# A nanobody against an IucA/IucC-like domain from Achromobacter

The surface this nanobody covers is built from several helices and neighbouring loops, with aromatic side chains set among charged ones. It belongs to an Achromobacter protein, the aerobactin siderophore biosynthesis IucA/IucC-like C-terminal domain-containing protein. All structures and effects on binding described here are computed estimates, presumably reasonable but not measured.

Target sequence: MCAGTLRGNSTMIPVLAPLFPGDWAAHGDGVALAGENACGQPTVAQLLEDAEALPLILARQARHFGAAALAPVASVWTLTYFWRLLPPVAAAASVLQRVLPTAARQVKPQFDGDGAVLRLLIPHDGQAQPGRDTHARYAPLLHEHLEPLATRLAQCARLSPKITWGNVARYLDLTLSQLMQAMPGNSQLAQDRALLLDAPLWRGEPNPMYRAPREVLRDTPQGPRARALLRRCCLYYMLPGHGYCDLCPLSAPNRPTRETRGA

Starting nanobody: EVQLVESGGGLVQAGGSLRLSCAASGRTASLFDMGWFRQAPGKERTFVARILIPFGDTYYADSVKGRFTISRDNAKNTVYLQMNSLKPEDTAIYYCAASRPGRSKLDADYWGQGTQVTVSS

Backbone model:
Amino acid sequence: MCAGTLRGNSTMIPVLAPLFPGDWAAHGDGVALAGENACGQPTVAQLLEDAEALPLILARQARHFGAAALAPVASVWTLTYFWRLLPPVAAAASVLQRVLPTAARQVKPQFDGDGAVLRLLIPHDGQAQPGRDTHARYAPLLHEHLEPLATRLAQCARLSPKITWGNVARYLDLTLSQLMQAMPGNSQLAQDRALLLDAPLWRGEPNPMYRAPREVLRDTPQGPRARALLRRCCLYYMLPGHGYCDLCPLSAPNRPTRETRGA
Amino acid sequence: EVQLVESGGGLVQAGGSLRLSCAASGRTASLFDMGWFRQAPGKERTFVARILIPFGDTYYADSVKGRFTISRDNAKNTVYLQMNSLKPEDTAIYYCAASRPGRSKLDADYWGQGTQVTVSS
């Protein structure tokens, strides 16, 4: 029932505000409570189940880039998605032990005219679940939202799930590392990050978010320095008018063996 | 709501350097991909440089690679463009721009009012 609900505006969920002070507030407001005007808007689950909804969103993104190939468009599209979704959800799960309602059937996305994600609406501010382990606190996000999303993107855009999960890992690493810098004594936060990003297995299977980065030497004004590469390329370089970023594992200076011996 | 204010423009001799600054309102620099564009008299606005969230990946137009450097100071909500080895063809109004992630580097959602850079021979 959507009628009669007392909802705040579409700004940052109040319980999250202490986790995103000052400059970081912009990372915390990508997820908001659904207001009355969101009643009837489709959920992520409905958009993934519909044969045409996600392809049409990606077609708008492809037109925005002037691109023909959908895989790089879809990969970059997930960046618009994950920077909005992952910081607030991971902060809640790892700092507050609070599980937000992030299953794909519970989340209503908002898009701009080009199909980029603006915000993700959830029905309530979740529930504290102290004592639940990392797998349980992350299960709605990882298994009930991101797995179906990665599967559907592979089907409709031919985007390898390895790339999608690499993009997930990038934004989880950003969020959890910054929180750990702010809260260096928080053992649950450190454990969550280690299990999500630094363990080769997740529930007994290969961990798609595992971040065993490769390092290369790069010249700097202070001499050669080791730089950790992104484990997976986000395919941004394949879009018209774009090139490789400095950390892309696919660029020639960053490729292993013979191409890197002169770096 | 998003406001971008450029500064640091001026007159400089060829071969010289300038540093442009873009002060962003609120928390814009930490939320958006930030960039610089320029417009020479009688020409279309063109891309110069962009810096992406979350990791600060940078991109440059071919005409400025190796000479210009974009950087971001999130604590100050400021984006910089260091311009070295300036040429007369770099003369333009330089605009700061902010984009949500996943936008083409040829477009932006928000624009500043611009700062004039003039490079004399």

Residues are numbered sequentially along each chain, without an antibody numbering scheme.

All three binding loops touch the target at the start. CDR1 lies against target Gly22, Asp23 and Ala26. CDR2 reaches Trp83, the helix bearing Arg170, and the region from Tyr236 to Cys245, while CDR3 meets target residues including His64, Phe65, Asp114 and His242. Each trial modifies the running best, initially this starting design.

## Trial 1: Arg100His

Computationally, the binder carrying Arg100His binds less favorably than the running best. In CDR3, the arginine only grazes target Leu118, and the histidine variant cannot be placed reliably on the target. So marginal a contact does not explain the loss. Arg100 stays.

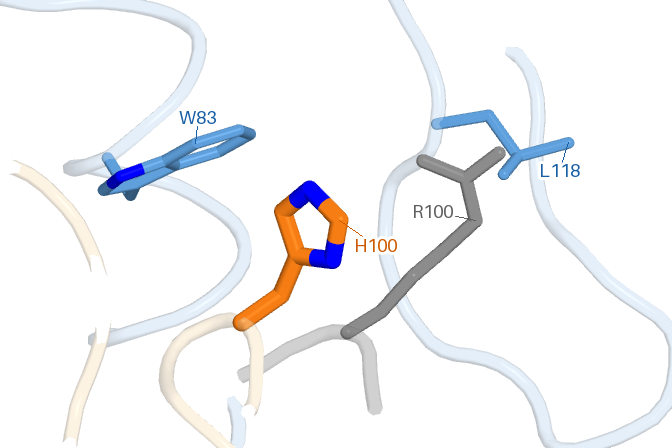
Arg100His beside target Trp83 and Leu118, with the old side chain in gray, the new one in orange and target residues in blue. The close-ups each come from a single predicted structure, whose polar contacts are dashed; the text goes by what most predictions agree on, which may be fewer bonds.

## Trial 2: Ser30Phe

Introduced into this binder, Ser30Phe is a predicted setback for binding. The CDR1 serine hydrogen-bonds to the backbone of target Asp23. Phenylalanine has no hydroxyl and needs far more room, either of which could matter, but the variant's position is too uncertain to tell. Ser30 is retained.

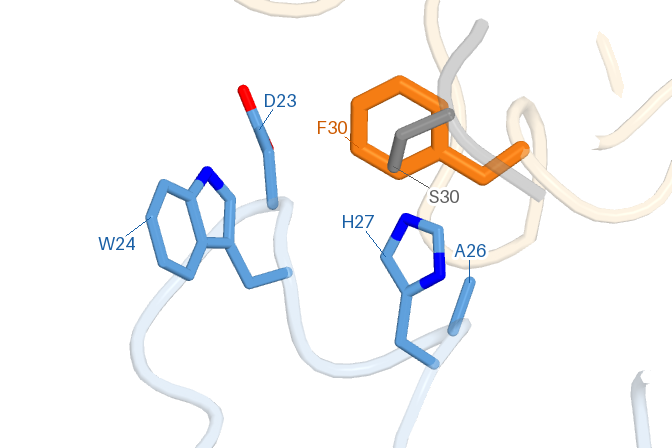
Ser30Phe with target Asp23, Trp24, Ala26 and His27.

## Trial 3: Arg100Tyr

Following Arg100Tyr, the complex shows impaired predicted binding, and no dependable arrangement emerges. Both ring-bearing replacements thus fare worse than arginine, despite its faint contact with target Leu118. Arginine may help shape CDR3 itself, and it remains in place.

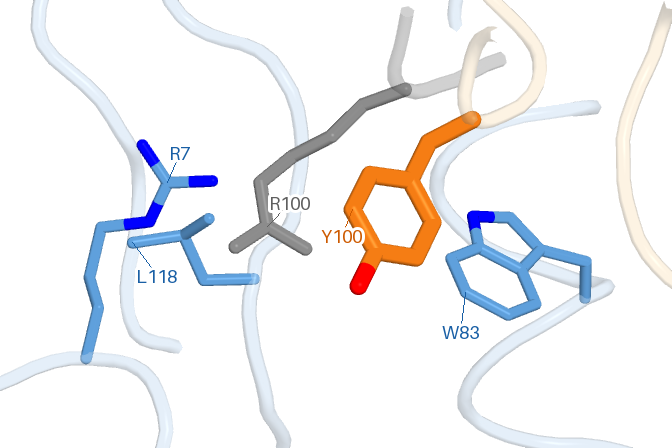
Arg100Tyr with target Arg7, Trp83 and Leu118.

## Trial 4: Lys105Pro

When Lys105Pro is introduced, the complex is predicted to be much tighter. The CDR3 lysine rests against target His242 and makes a backbone hydrogen bond to it. Proline gives up that bond but nestles among target Phe65, Tyr236, Gly241 and His242. Elsewhere, binder Phe47 and Tyr59 gain contact with His242, and binder Leu106 with target Pro240.

A compact, nonpolar ring plausibly suits these aromatic surroundings better than a long, charged chain, and it may also stiffen the loop. This variant becomes the running best.

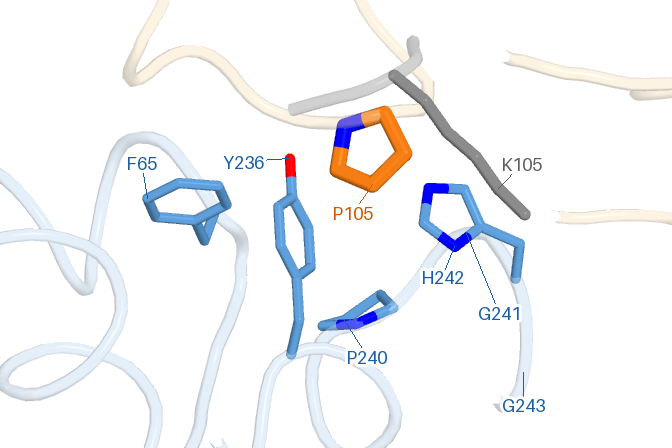
Lys105Pro with target Phe65, Tyr236 and Pro240 through Gly243.

## Trial 5: Ala108Pro

The Ala108Pro variant is predicted to engage the target about as strongly as the running best. Neither residue at this CDR3 position touches the target consistently. Binder Leu31 gains contact with target Trp83 without evident benefit, and the replacement is not adopted.

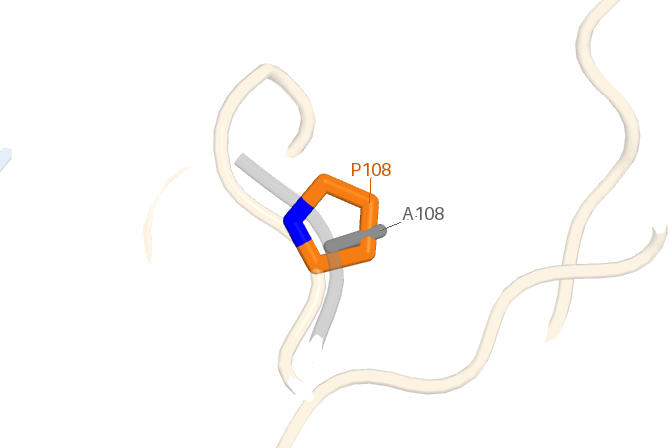
Ala108Pro, with no target residue near enough to be drawn.

## Trial 6: Ser104Glu

For Ser104Glu, the prediction is greatly weakened binding relative to the running best. The CDR3 serine fits against target His64 and Phe65, with a backbone hydrogen bond to His64. The variant yields no trustworthy structure, but glutamate is probably too large, or too costly to strip of water, for such close quarters. Ser104 stays.

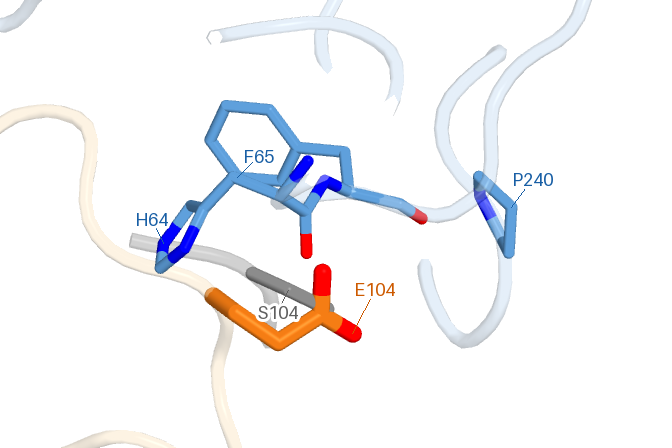
Ser104Glu with target His64, Phe65 and Pro240.

## Trial 7: Tyr59Asp

Computationally, the binder carrying Tyr59Asp binds far less favorably than the running best. This CDR2 tyrosine spreads across target Tyr236 and the loop from His242 to Cys245. Aspartate cannot cover the same area and would bring negative charge near target Asp246. Both explanations are inferences, since the variant's placement is unresolved. Tyr59 is kept.

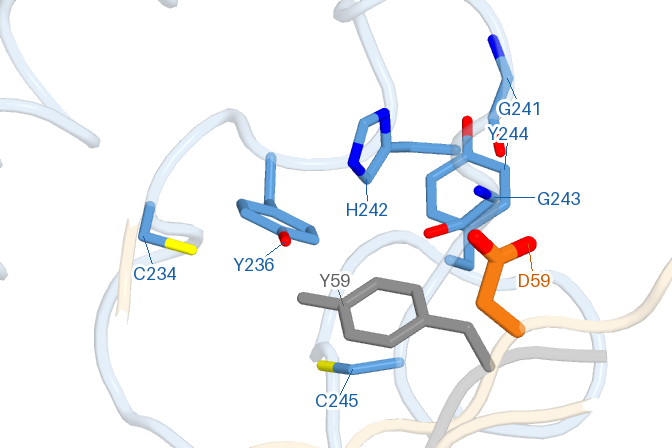
Tyr59Asp with target Cys234, Tyr236 and Gly241 through Cys245.

## Trial 8: Ile53Thr + Tyr59Asn + Leu106Ile

Introduced together, Ile53Thr + Tyr59Asn + Leu106Ile are a large setback for predicted binding. In the running best, Ile53 of CDR2 touches target Trp83, binder Tyr59 lies along the target's His242 loop, and Leu106 of CDR3 meets target Pro240 and Gly241.

The variant has no well-defined binding mode and is set aside. Smaller polar residues at 53 and 59 likely sacrifice packing, although no single replacement can be blamed.

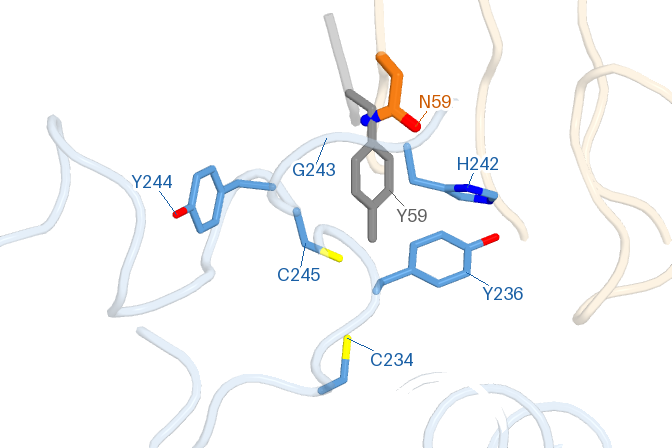
Tyr59Asn with target Cys234, Tyr236 and His242 through Cys245.

## Trial 9: Arg50Gly + Tyr59Trp + Leu106Met

Following Arg50Gly + Tyr59Trp + Leu106Met, the modelled complex shows severely impaired binding. Arg50 in CDR2 hydrogen-bonds to target Tyr236 and His242, and glycine leaves no side chain to reach them. Tryptophan keeps binder position 59 aromatic but enlarges it, while methionine puts a more flexible chain where leucine meets target Pro240. These effects cannot be separated, the new contacts are uncertain, and the set is dropped.

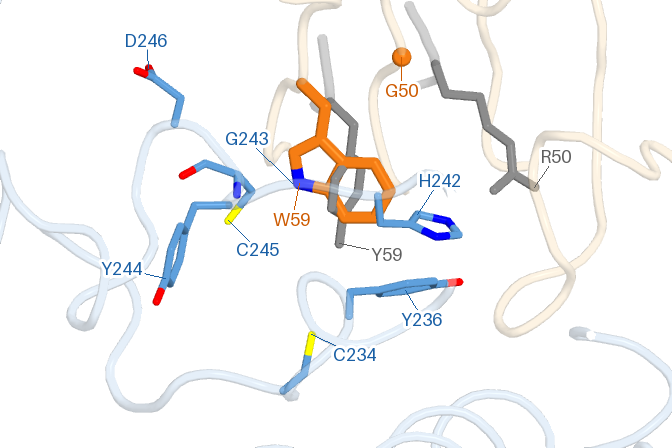
Tyr59Trp and Arg50Gly with target Cys234, Tyr236 and His242 through Asp246.

## Trial 10: Pro101Leu + Pro105Ala + Asp107Glu

The Pro101Leu + Pro105Ala + Asp107Glu variant is expected to engage the target far less strongly than the running best. Binder Pro101 leans on target Trp83, Pro105 occupies the aromatic site by target Phe65, and binder Asp107 has no lasting contact. Removing both prolines may loosen CDR3 and disturb its packing, though there is no reliable structure to confirm this. None of the replacements is kept.

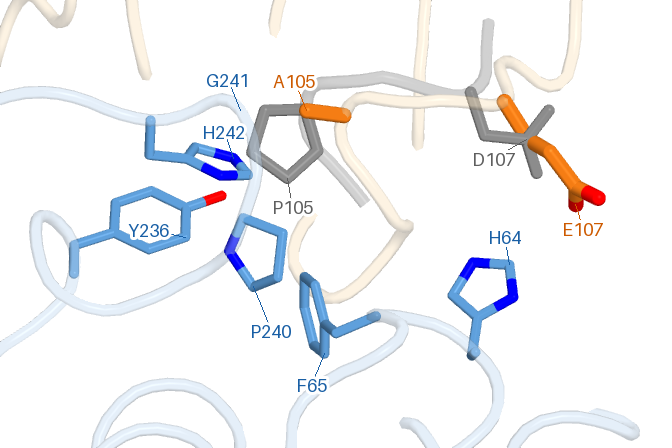
Pro105Ala and Asp107Glu with target His64, Phe65, Tyr236 and Pro240 through His242.

## Trial 11: Arg103Ser

When Arg103Ser is introduced, the predicted complex is much weaker. The CDR3 arginine lies against target His64 and forms a salt bridge with target Asp114. Short, neutral serine cannot supply that charge pair, a likely cause of the loss, although its own contacts cannot be established. Arg103 stays.

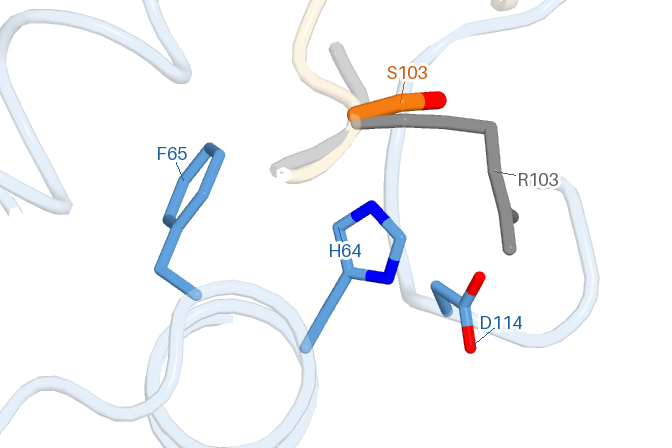
Arg103Ser with target His64, Phe65 and Asp114.

## Trial 12: Arg50Tyr + Ile53Leu + Pro105Met

For Arg50Tyr + Ile53Leu + Pro105Met, computed binding is greatly weakened relative to the running best. The set removes the arginine that bonds to target Tyr236 and His242, alters the branching next to target Trp83, and exchanges the ring beside target Phe65 for a flexible chain. Any of these could contribute. The variant finds no convincing fit and is not carried forward.

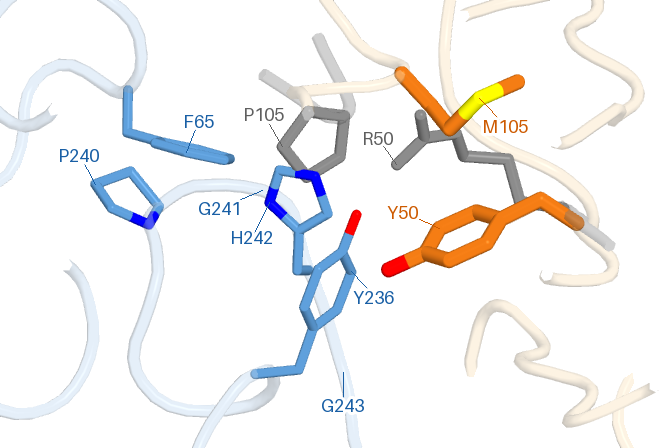
Pro105Met and Arg50Tyr with target Phe65, Tyr236 and Pro240 through Gly243.

## Trial 13: Thr58Ser + Ser104Arg + Pro105Glu

Computationally, the binder carrying Thr58Ser + Ser104Arg + Pro105Glu binds far less favorably than the running best. Thr58 in CDR2 hydrogen-bonds to target Asp246 backbone to backbone, which serine could in principle also do. The long, charged chains at binder positions 104 and 105 seem more suspect, as they displace compact residues against target Phe65. With the geometry undetermined and the replacements combined, this remains conjecture. The running best stands.

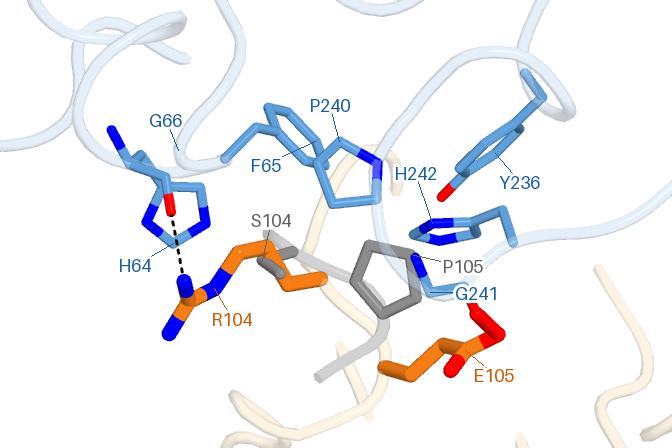
Ser104Arg and Pro105Glu with target His64 through Gly66, Tyr236 and Pro240 through His242.

## Trial 14: Asp33Glu + Phe55Leu + Asp107Thr

Introduced into this binder, Asp33Glu + Phe55Leu + Asp107Thr is a predicted improvement for binding. In CDR1, Asp33 has no persistent target contact, whereas glutamate, one methylene longer, hydrogen-bonds to target Tyr236. In CDR2, Leu55 keeps the phenylalanine's contacts with target Arg170 and Tyr171 and trades Leu174 for Leu79. Position 107 in CDR3 has no steady partner on the target before or after.

Binder Phe32 now meets target Thr80 and Trp83, and binder Pro101 also reaches Thr80. Meanwhile, binder Leu31 leaves target Ala26, binder Phe47 leaves His242, and binder Arg50 loses its bond to Tyr236. The gains apparently outweigh the losses, though no one replacement can take the credit. All three enter the running best.

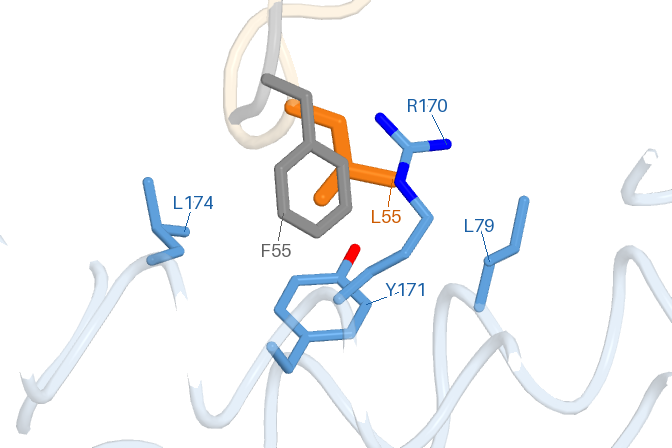
Phe55Leu with target Leu79, Arg170, Tyr171 and Leu174.

## Trial 15: Ala108Pro

Following Ala108Pro, the complex in this new background shows improved predicted binding. The position still makes no consistent target contact. However, framework residues Phe47 and Tyr60 gain contact with target His242 and Asp246, respectively, and binder Pro105 regains target Tyr236, while binder Tyr59 loses His242.

The effect is presumably indirect, through the shape of CDR3. Because the same replacement is neutral in trial 5, its benefit seems to depend on the intervening changes, perhaps the adjacent Thr107. Pro108 is kept.

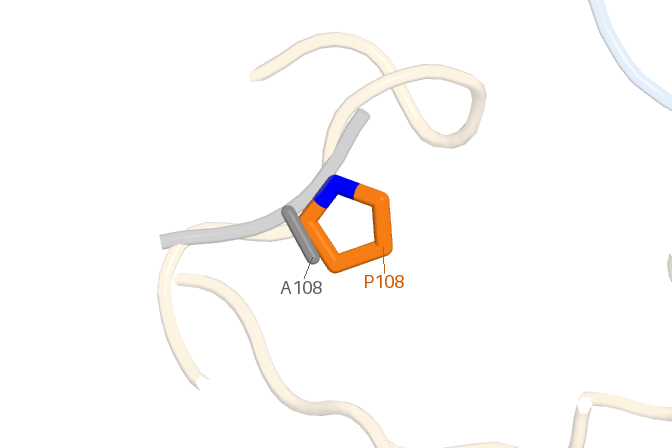
Ala108Pro, with no target residue within drawing range.

## The resulting design

The overall best carries Asp33Glu + Phe55Leu + Lys105Pro + Asp107Thr + Ala108Pro. It is predicted to bind far better than the starting nanobody, and its interface is modelled with confidence.

Final sequence: EVQLVESGGGLVQAGGSLRLSCAASGRTASLFEMGWFRQAPGKERTFVARILIPLGDTYYADSVKGRFTISRDNAKNTVYLQMNSLKPEDTAIYYCAASRPGRSPLTPDYWGQGTQVTVSS

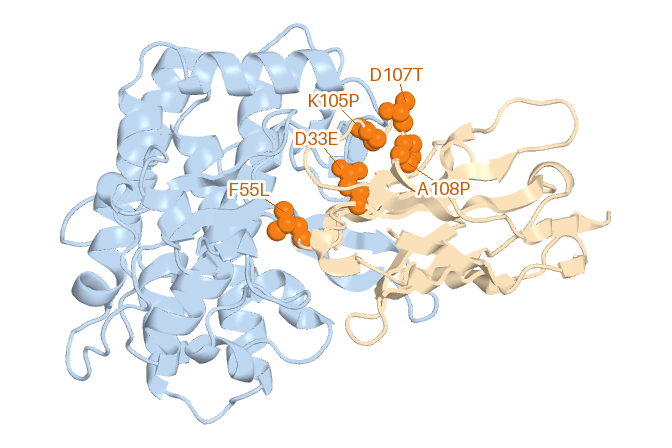
The whole final complex, with the target in pale blue, the binder in pale orange and side chains that differ from the start as orange spheres.

## What this target wants from a binder

In CDR3, the predictions favor proline at 105 against target Phe65, Tyr236 and His242, a small residue such as serine at 104, and arginine at 103 pairing with target Asp112 and Asp114. Binder Pro101 and Leu106 add nonpolar packing against target Trp83 and Pro240, respectively.

In CDR2, they favor tyrosine at 59 along target Gly243 to Cys245. The best model also retains a hydrogen bond from binder Arg50 to target His242 and a salt bridge from binder Asp57 to target Arg170, though neither is tested alone. Binder Glu33, reaching target Tyr236, and Leu55, beside target Leu79, are favored as a set with Thr107, and Pro108 helps once that set is present.

The predictions disfavor glutamate at 104, aspartate at 59, serine at 103, phenylalanine at 30, and histidine or tyrosine at 100. Every combination that removes Pro105, Tyr59 or Arg50 also fares much worse. Positions with little or no target contact, such as 100 and 108, still affect predicted binding and are best judged in the context of the whole loop.